# Tuning a minibinder against the FAD assembly factor SdhE

The starting design is a 93-residue minibinder that lays two helices against its target, the FAD assembly factor SdhE from Candidatus Tenderia electrophaga. All structures and binding outcomes here come from computed models of the complex, not from measurements.

Target sequence: MSAEPDLNQATKSRLQWRCRRGMLELDLLLQPFVERRYDHLSAEEKQQFHALLDFQDQELLECLMLQKPPEDETLNDIIRKVRNTV

Starting binder sequence: SKKKKARKKRRRQIRKQIKILQKLLRKLQRRLRRARRAMNQPPQPPPDPDDPPPKPSGGGAGAATATIRRQERAIKRLVKMIQPNQKELKKLS

Backbone model:
Amino acid sequence: MSAEPDLNQATKSRLQWRCRRGMLELDLLLQPFVERRYDHLSAEEKQQFHALLDFQDQELLECLMLQKPPEDETLNDIIRKVRNTV
Amino acid sequence: SKKKKARKKRRRQIRKQIKILQKLLRKLQRRLRRARRAMNQPPQPPPDPDDPPPKPSGGGAGAATATIRRQERAIKRLVKMIQPNQKELKKLS
């Protein structure tokens, strides 16, 4: 399949909509990441970012801003990349 | 030991986290200053095409007040996160 990555690439504005959270500080972290770094991620990293966006706002805040490790350790690298885009 | 390495790694992470939080805090403070100026200014010329479009002012003062309060709440959350991180950094030293 060469529709690459199908949800991630074809609907970047849908991703931007998903990055609108209830906490404004999360928006300010996630939206620049999608604008600047997302297209340069590998397919695996893009899947990890989508899994990260399924978190509830409180868990996102704890992982991204309070250094809480995620239950799924494979998400550590994408979380680090999101933190560093600011 | 594994415990000592974990503490050093945790301290390094907390320092990086404080830097990120402070950068976000500065961004929010700039947005808040802009929102407050817009509330107290006469009508403005259209913004530059490179800026994001302004949201329509549906209720005028009510919508601008809500925007300001949302920004104030986010700033308060960021400040509350920075202080415990600084305390934790001291405990890990």
């Amino acid at each position: 399949m060469s529709a690459e990555p199908d949800l991630n690439q074809a609907t970047k504005s849908r991703l931007q909509w998903r990055c609108r959270r209830g906490m404004l500080e999360l928006d300010l972290l996630l939206q620049p990441f999608v604008e600047r770094r997302y297209d340069h991620l590998s397919a695996e990293e893009k899947q990890q970012f989508h899994a990260l966006l399924d978190f509830q706002d409180q868990e996102l805040l704890e992982c991204l801003m309070l250094q809480k490790p995620p239950e799924d350790e494979t998400l550590n690298d994408i979380i680090r990349k999101v933190r560093n885009t600011v | 030991s594994k415990k000592k390495k974990a503490r050093k790694k945790r301290r390094r992470q907390i320092r990086k986290q404080i830097k990120i939080l402070q950068k976000l805090l500065r961004k929010l403070q700039r947005r808040l200053r802009r929102a407050r100026r817009a509330m107290n200014q006469p009508p403005q010329p259209p913004p530059d095409p490179d800026d994001p479009p302004p949201k329509p002012s549906g209720g005028g003062a009510g919508a601008a007040t809500a925007t300001i309060r949302r920004q104030e709440r986010a700033i308060k959350r960021l400040v509350k996160m920075i202080q415990p991180n600084q305390k934790e950094l001291k405990k890990l030293s």

Binder helix 1 runs past target Q67, M65, V86 and L28, presenting a nonpolar stripe of I20, L21, L24 and L28. On helix 2, binder R70 and R77 form salt bridges with target D27 and E25, while binder M81 rests against target L61, M65 and L66. Both chains have an L24 and an L28, so watch which is meant. Each variant is built on the current lead, initially the starting design, and compared with it.

## 1. L24Q and A74N

Binder L24 sits against target L28 and V86, while binder A74 only grazes target L24 and E25. With polar amides at both positions, the variant is predicted to bind far worse. The model cannot place it reliably, perhaps because amides give up water without finding good partners on this largely greasy surface.

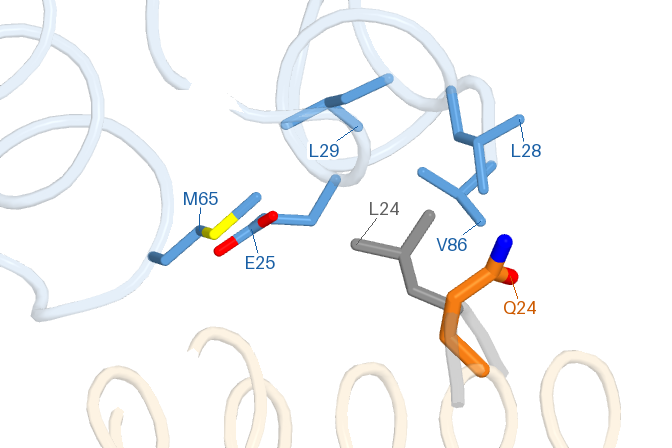
L24Q, overlaid on the lead's pose near target L28, M65 and V86, with the old side chain gray, the new one orange and target residues blue. Here and below, any dashes link polar atoms that lie close in one sampled model; the text follows the consensus of the predictions, so the two can differ.

## 2. Q13S and L78Y

Binder Q13 hydrogen-bonds through its backbone to target Q67, and binder L78 lies against target E25. Predicted affinity falls sharply, and no dependable pose emerges. Serine keeps the backbone, so the bulky tyrosine is the likelier cause, though the two are not tested apart.

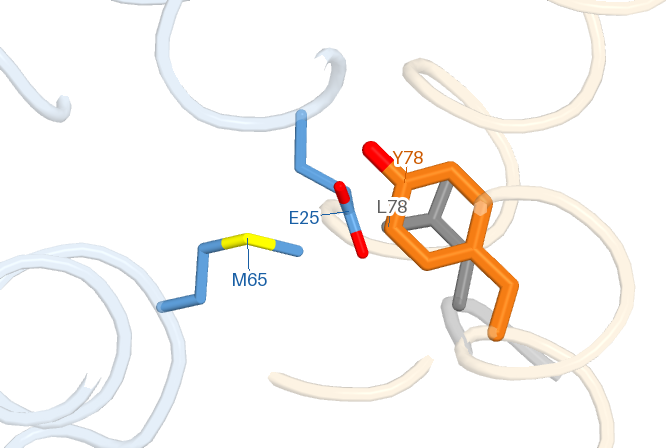
L78Y beside target E25 and M65.

## 3. L28F and L78M

Phenylalanine replaces binder L28, which touches target L24 and L28, and methionine replaces binder L78, next to target E25. The modelled interaction gets much weaker, leaving the binder's position uncertain. Both replacements are hydrophobic, which suggests that shape matters as well as greasiness.

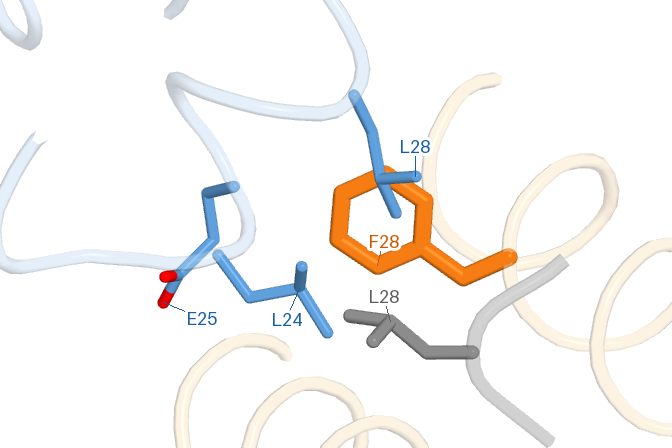
L28F with target L24, E25 and L28.

## 4. R10P and L28M

Binder R10, which brushes target Q67, becomes proline, and binder L28, against target L24 and L28, becomes methionine. Predicted affinity decreases. There is no trustworthy pose to inspect, but proline lacks a backbone NH and may disturb helix 1. The methionine could also contribute.

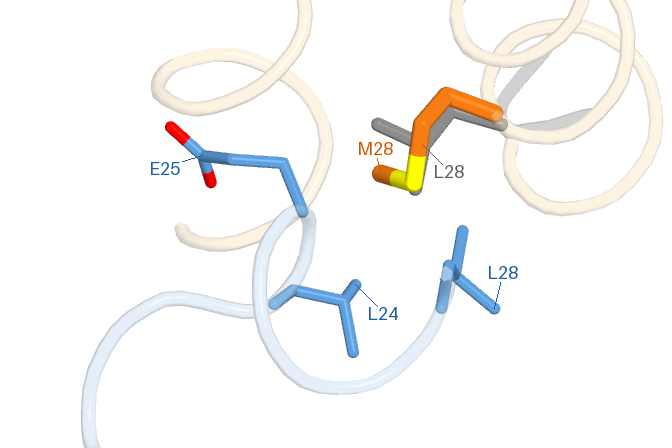
L28M near target L24, E25 and L28.

## 5. L28M and R31K

The same methionine, facing the two target leucines, now comes with lysine in place of binder R31, which leans on target L28. This variant is predicted to bind worse. Binder M28 still reaches both leucines, but K31 hardly meets target L28. The loss may reflect arginine's contribution to packing, a poorer fit of methionine, or both.

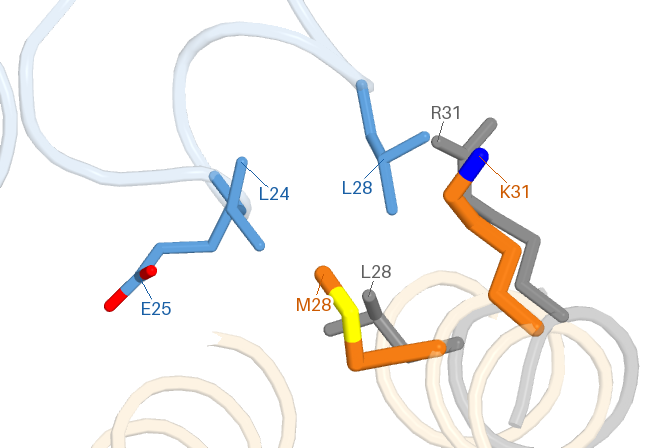
L28M and R31K opposite target L24, E25 and L28.

## 6. L24D and M81K

These mutations put charges at binder L24, which contacts target L28 and V86, and binder M81, which contacts target L61, M65 and L66. Predicted affinity falls steeply, and the model settles on no clear arrangement. Burying charge against nonpolar side chains is costly, so either mutation could be responsible.

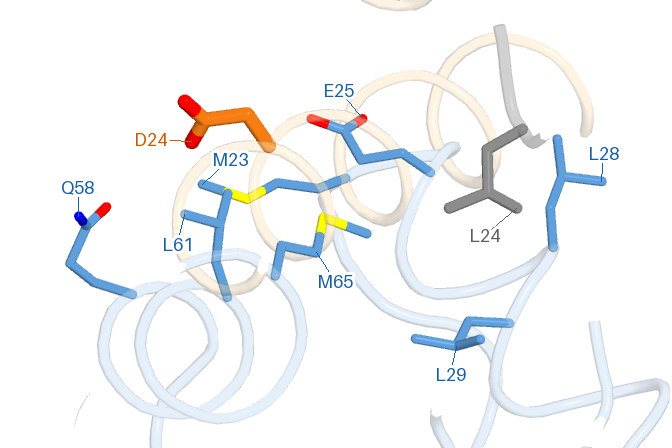
L24D, superimposed on the lead's pose, near target L28, L29 and M65.

## 7. Q17W and L24E

Binder Q17 hydrogen-bonds to the backbone of target M65 and lies along target M65 and Q67. It becomes tryptophan, while binder L24, against target L28 and V86, becomes glutamate. The modelled interaction is far weaker, with no reliable placement. Plausibly the large ring fits poorly, or the carboxylate is stranded among hydrophobic neighbours.

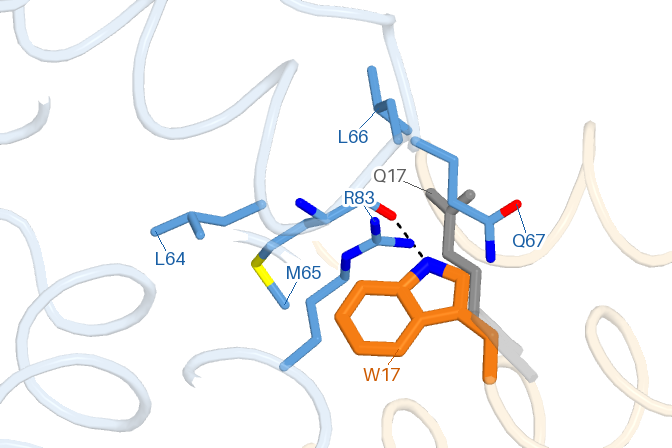
Q17W beside target M65, Q67 and R83.

## 8. Q17R and R70W

Binder R70 pairs with target D27, hydrogen-bonds to the backbone of target R21 and touches target L24. Here it changes along with binder Q17, the partner of target M65 and Q67. The variant is predicted to bind much worse. Its contacts cannot be read with confidence, but tryptophan cannot form a salt bridge, and the new arginine may be repelled by target R83.

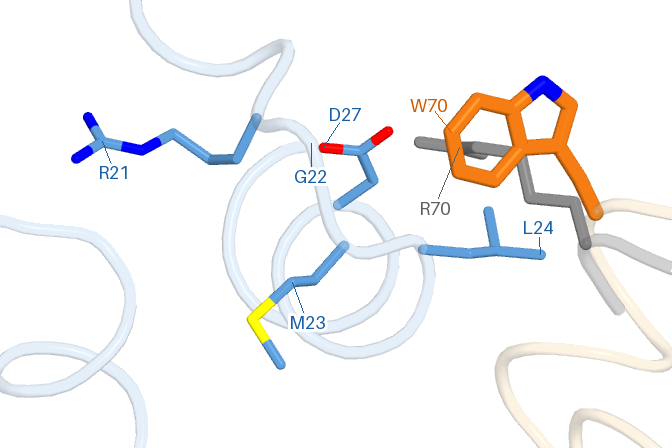
R70W among target R21, L24 and D27.

## 9. L21V, L24F and A74N

Binder L21 touches target M65, binder L24 touches target L28 and V86, and binder A74 skims target L24 and E25. Changing all three decreases predicted affinity greatly and leaves the pose unresolved. Shrinking one leucine while enlarging its neighbour may spoil the contour of helix 1, although the asparagine could also be at fault.

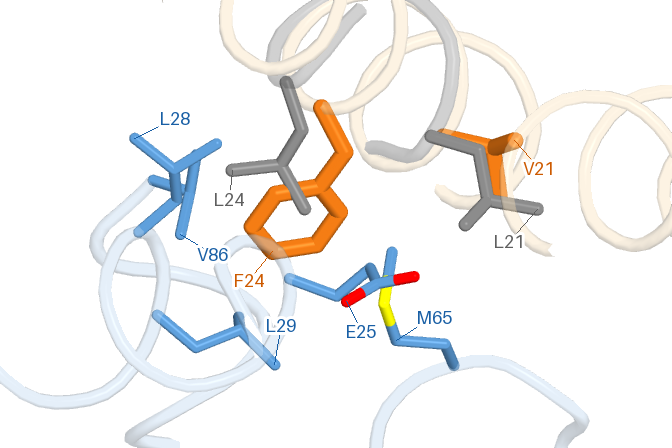
L24F and L21V facing target L28, M65 and V86.

## 10. R10T, L24K and L78Y

This variant alters binder R10, at the fringe of target Q67, binder L24, on target L28 and V86, and binder L78, on target E25. The modelled interaction weakens markedly, and no convincing complex forms. Lysine on a nonpolar patch and an oversized tyrosine are both reasonable suspects. The starting design is still the current lead.

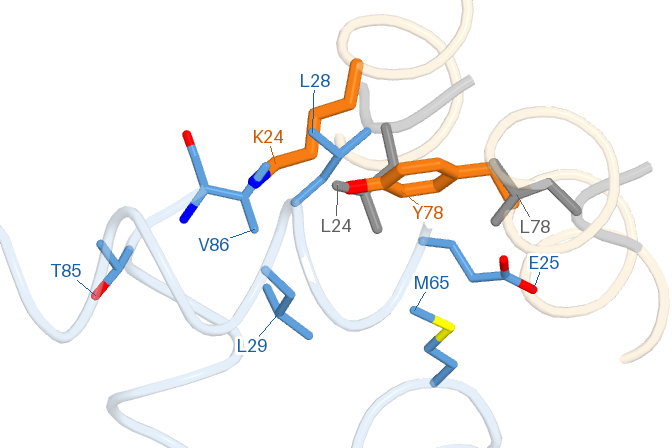
L24K and L78Y, laid onto the lead's pose, with target E25, L28, M65 and V86.

## 11. K23I and L28A

Binder K23 lies against target V86 and hydrogen-bonds to its backbone, while binder L28 meets target L24 and L28. With isoleucine and alanine in their places, predicted affinity rises sharply. This variant becomes the current lead, and both mutations carry forward.

Binder I23 keeps the contact with target V86 without the hydrogen bond, and A28 only just reaches the target leucines. Elsewhere, binder K16 and Q17 gain hydrogen bonds to target N84 and R83 respectively, and binder K27 settles against target L28. Binder R77 loses its packing against target E25 but keeps the salt bridge. Alanine may let helix 1 seat more comfortably, and isoleucine may suit the nonpolar valine, but neither can be credited alone.

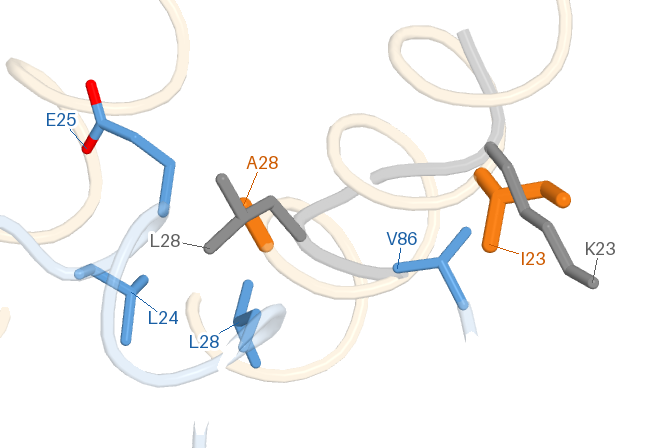
L28A and K23I with target L24, L28 and V86.

## 12. R70H, R77M and L78W

In the current lead, binder R70 engages target D27, L24 and the backbone of R21 and G22. Binder R77 touches target M23 and pairs with target E25, which binder L78 also contacts. The triple variant is predicted to bind far worse and cannot be positioned with any certainty. Removing both positive partners of the target's acidic residues is a likely reason, and tryptophan may add crowding.

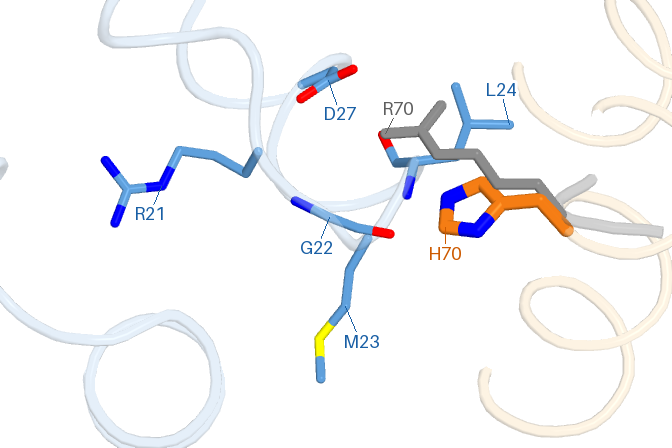
R70H, overlaid on the lead's pose, near target R21, G22 and D27.

## 13. Q17H and L24Y

Binder Q17 now hydrogen-bonds to target R83 and the backbone of M65, and binder L24 nestles among target L28, L29 and V86. When both become rings, predicted affinity falls a long way. The pose is too doubtful to interpret, but tyrosine may be too large and polar for the leucine's site, and histidine may miss glutamine's hydrogen bonds.

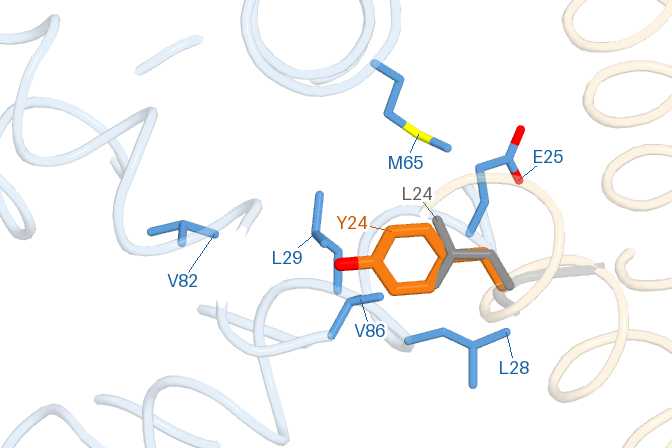
L24Y, placed on the lead's pose, among target L28, L29 and V86.

## 14. K16R, I23V and K27M

Binder K16 hydrogen-bonds to target N84, while binder I23 and K27 touch target V86 and L28 respectively. Predicted affinity is essentially unchanged, and the current lead stays. Each new side chain keeps its predecessor's contact, while binder L24 trades target V86 for M65. These positions appear to tolerate replacements that can do the same job.

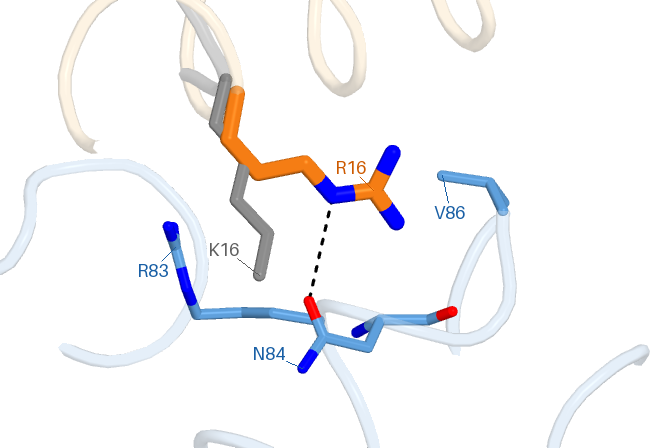
K16R beside target R83, N84 and V86.

## 15. R77M and M81N

Methionine replaces binder R77, the partner of target E25 and M23, and asparagine replaces binder M81, which covers target L61, M65 and L66. The modelled interaction becomes much weaker, with no well-defined pose. The likely trouble is mismatched chemistry: an acidic site loses its countercharge, and a hydrophobic site receives a short polar group.

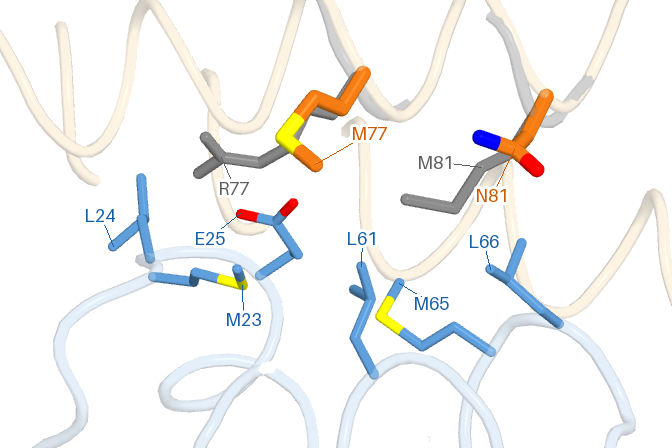
M81N and R77M, superimposed on the lead's pose, with target M23, E25, L61, M65 and L66.

## 16. A28V and R77A

Binder A28, in light contact with target L24 and L28, grows to valine, while binder R77, against target M23 and E25, shrinks to alanine. Predicted affinity decreases sharply, and the binder's placement is unclear. Losing the salt bridge could explain this, though valine is also bulkier than alanine and less suited to a helix.

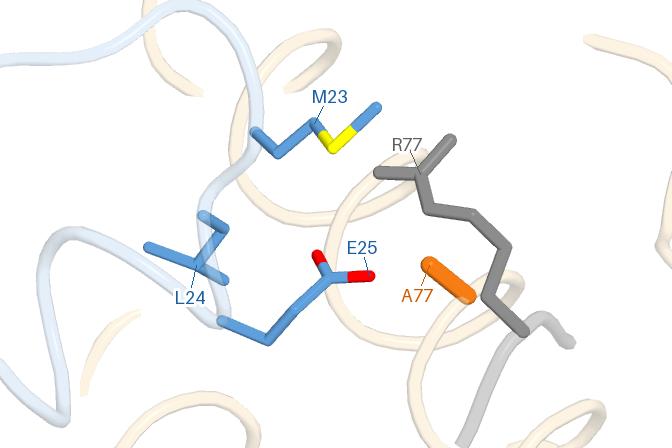
R77A, laid onto the lead's pose, near target M23, L24 and E25.

## 17. A74V and R77Q

Binder A74 rests on target L24 in the current lead, close to where binder R77 pairs with target E25. With valine and glutamine there, the variant is predicted to bind much worse. No credible pose is found. Glutamine cannot supply the charge, and valine may crowd a close approach. All the variants lacking R77 fare badly, which points to the salt bridge, although each carries another mutation too.

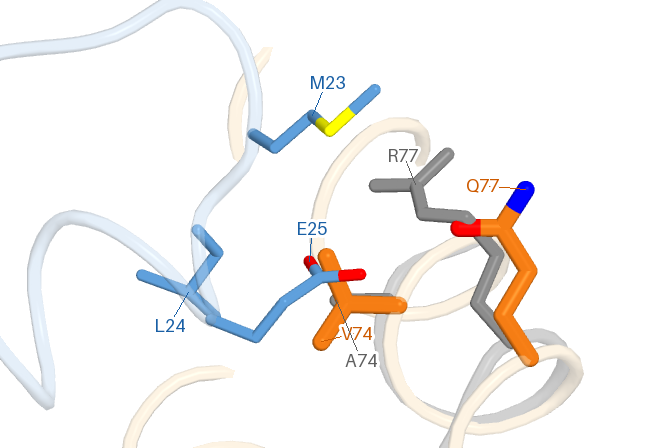
R77Q and A74V, overlaid on the lead's pose, with target M23, L24 and E25.

## 18. Q17M, Q22K and N85Y

Binder Q17 touches target Q67 and hydrogen-bonds to target R83 and the backbone of M65, whereas binder Q22 and N85 make no consistent target contact. The modelled interaction gets stronger, and the variant becomes the current lead with all three mutations.

Binder M17 gives up the hydrogen bonds and lies against target M65, Q67 and R83. Binder Y85 now hydrogen-bonds to the backbone of target M65 and leans on target Q67, while K22 still has no lasting partner. Binder R10 gains a hydrogen bond to target Q67, binder L24 gains contact with target M65, and binder K16 loses its bond to target N84. Methionine and tyrosine may be complementary, one packing while the other takes over the backbone bond, but their separate effects are unknown.

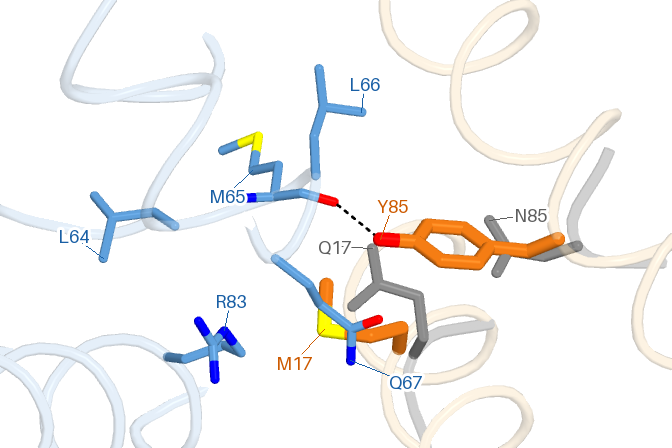
Q17M and N85Y around target M65, Q67 and R83.

## What SdhE wants from a binder

The best design is variant 18, which carries Q17M, Q22K, K23I, L28A and N85Y. It is predicted to bind far better than the start, with a confidently modelled interface.

Final binder sequence: SKKKKARKKRRRQIRKMIKILKILLRKAQRRLRRARRAMNQPPQPPPDPDDPPPKPSGGGAGAATATIRRQERAIKRLVKMIQPYQKELKKLS

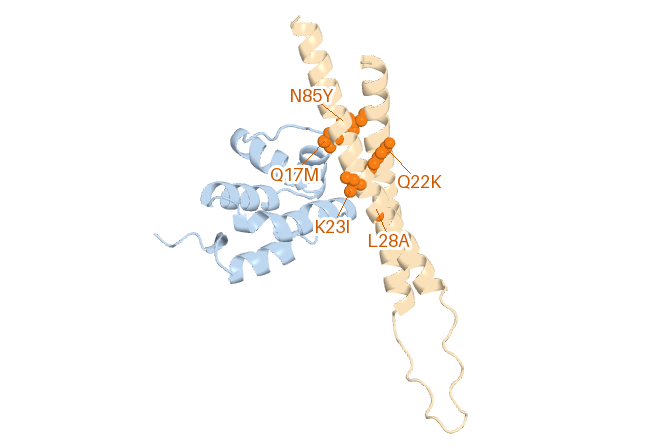
The final complex, with the target pale blue, the binder pale orange and side chains that differ from the start as orange spheres.

Because mutations always come in groups here, the preferences of single positions are inferences. On binder helix 1, the predictions favor a nonpolar, non-aromatic stripe of M17, I20, L21, I23 and L24 across target M65, R83, V86 and L28. They favor leucine at binder position 24 and a small alanine at 28, with binder K27 and R31 covering target L28.

On helix 2, they favor arginines at 70 and 77 opposite target D27 and E25, alanine at 74, leucine at 78, and methionine at 81 against target L61, M65 and L66. A tyrosine at binder position 85 extends the interface to target Q67 and the backbone of M65.

The changes to avoid, according to the predictions, are polar, charged or aromatic residues at binder position 24, added bulk at 28, 74 or 78, a polar residue at 81, and the loss of either salt-bridging arginine.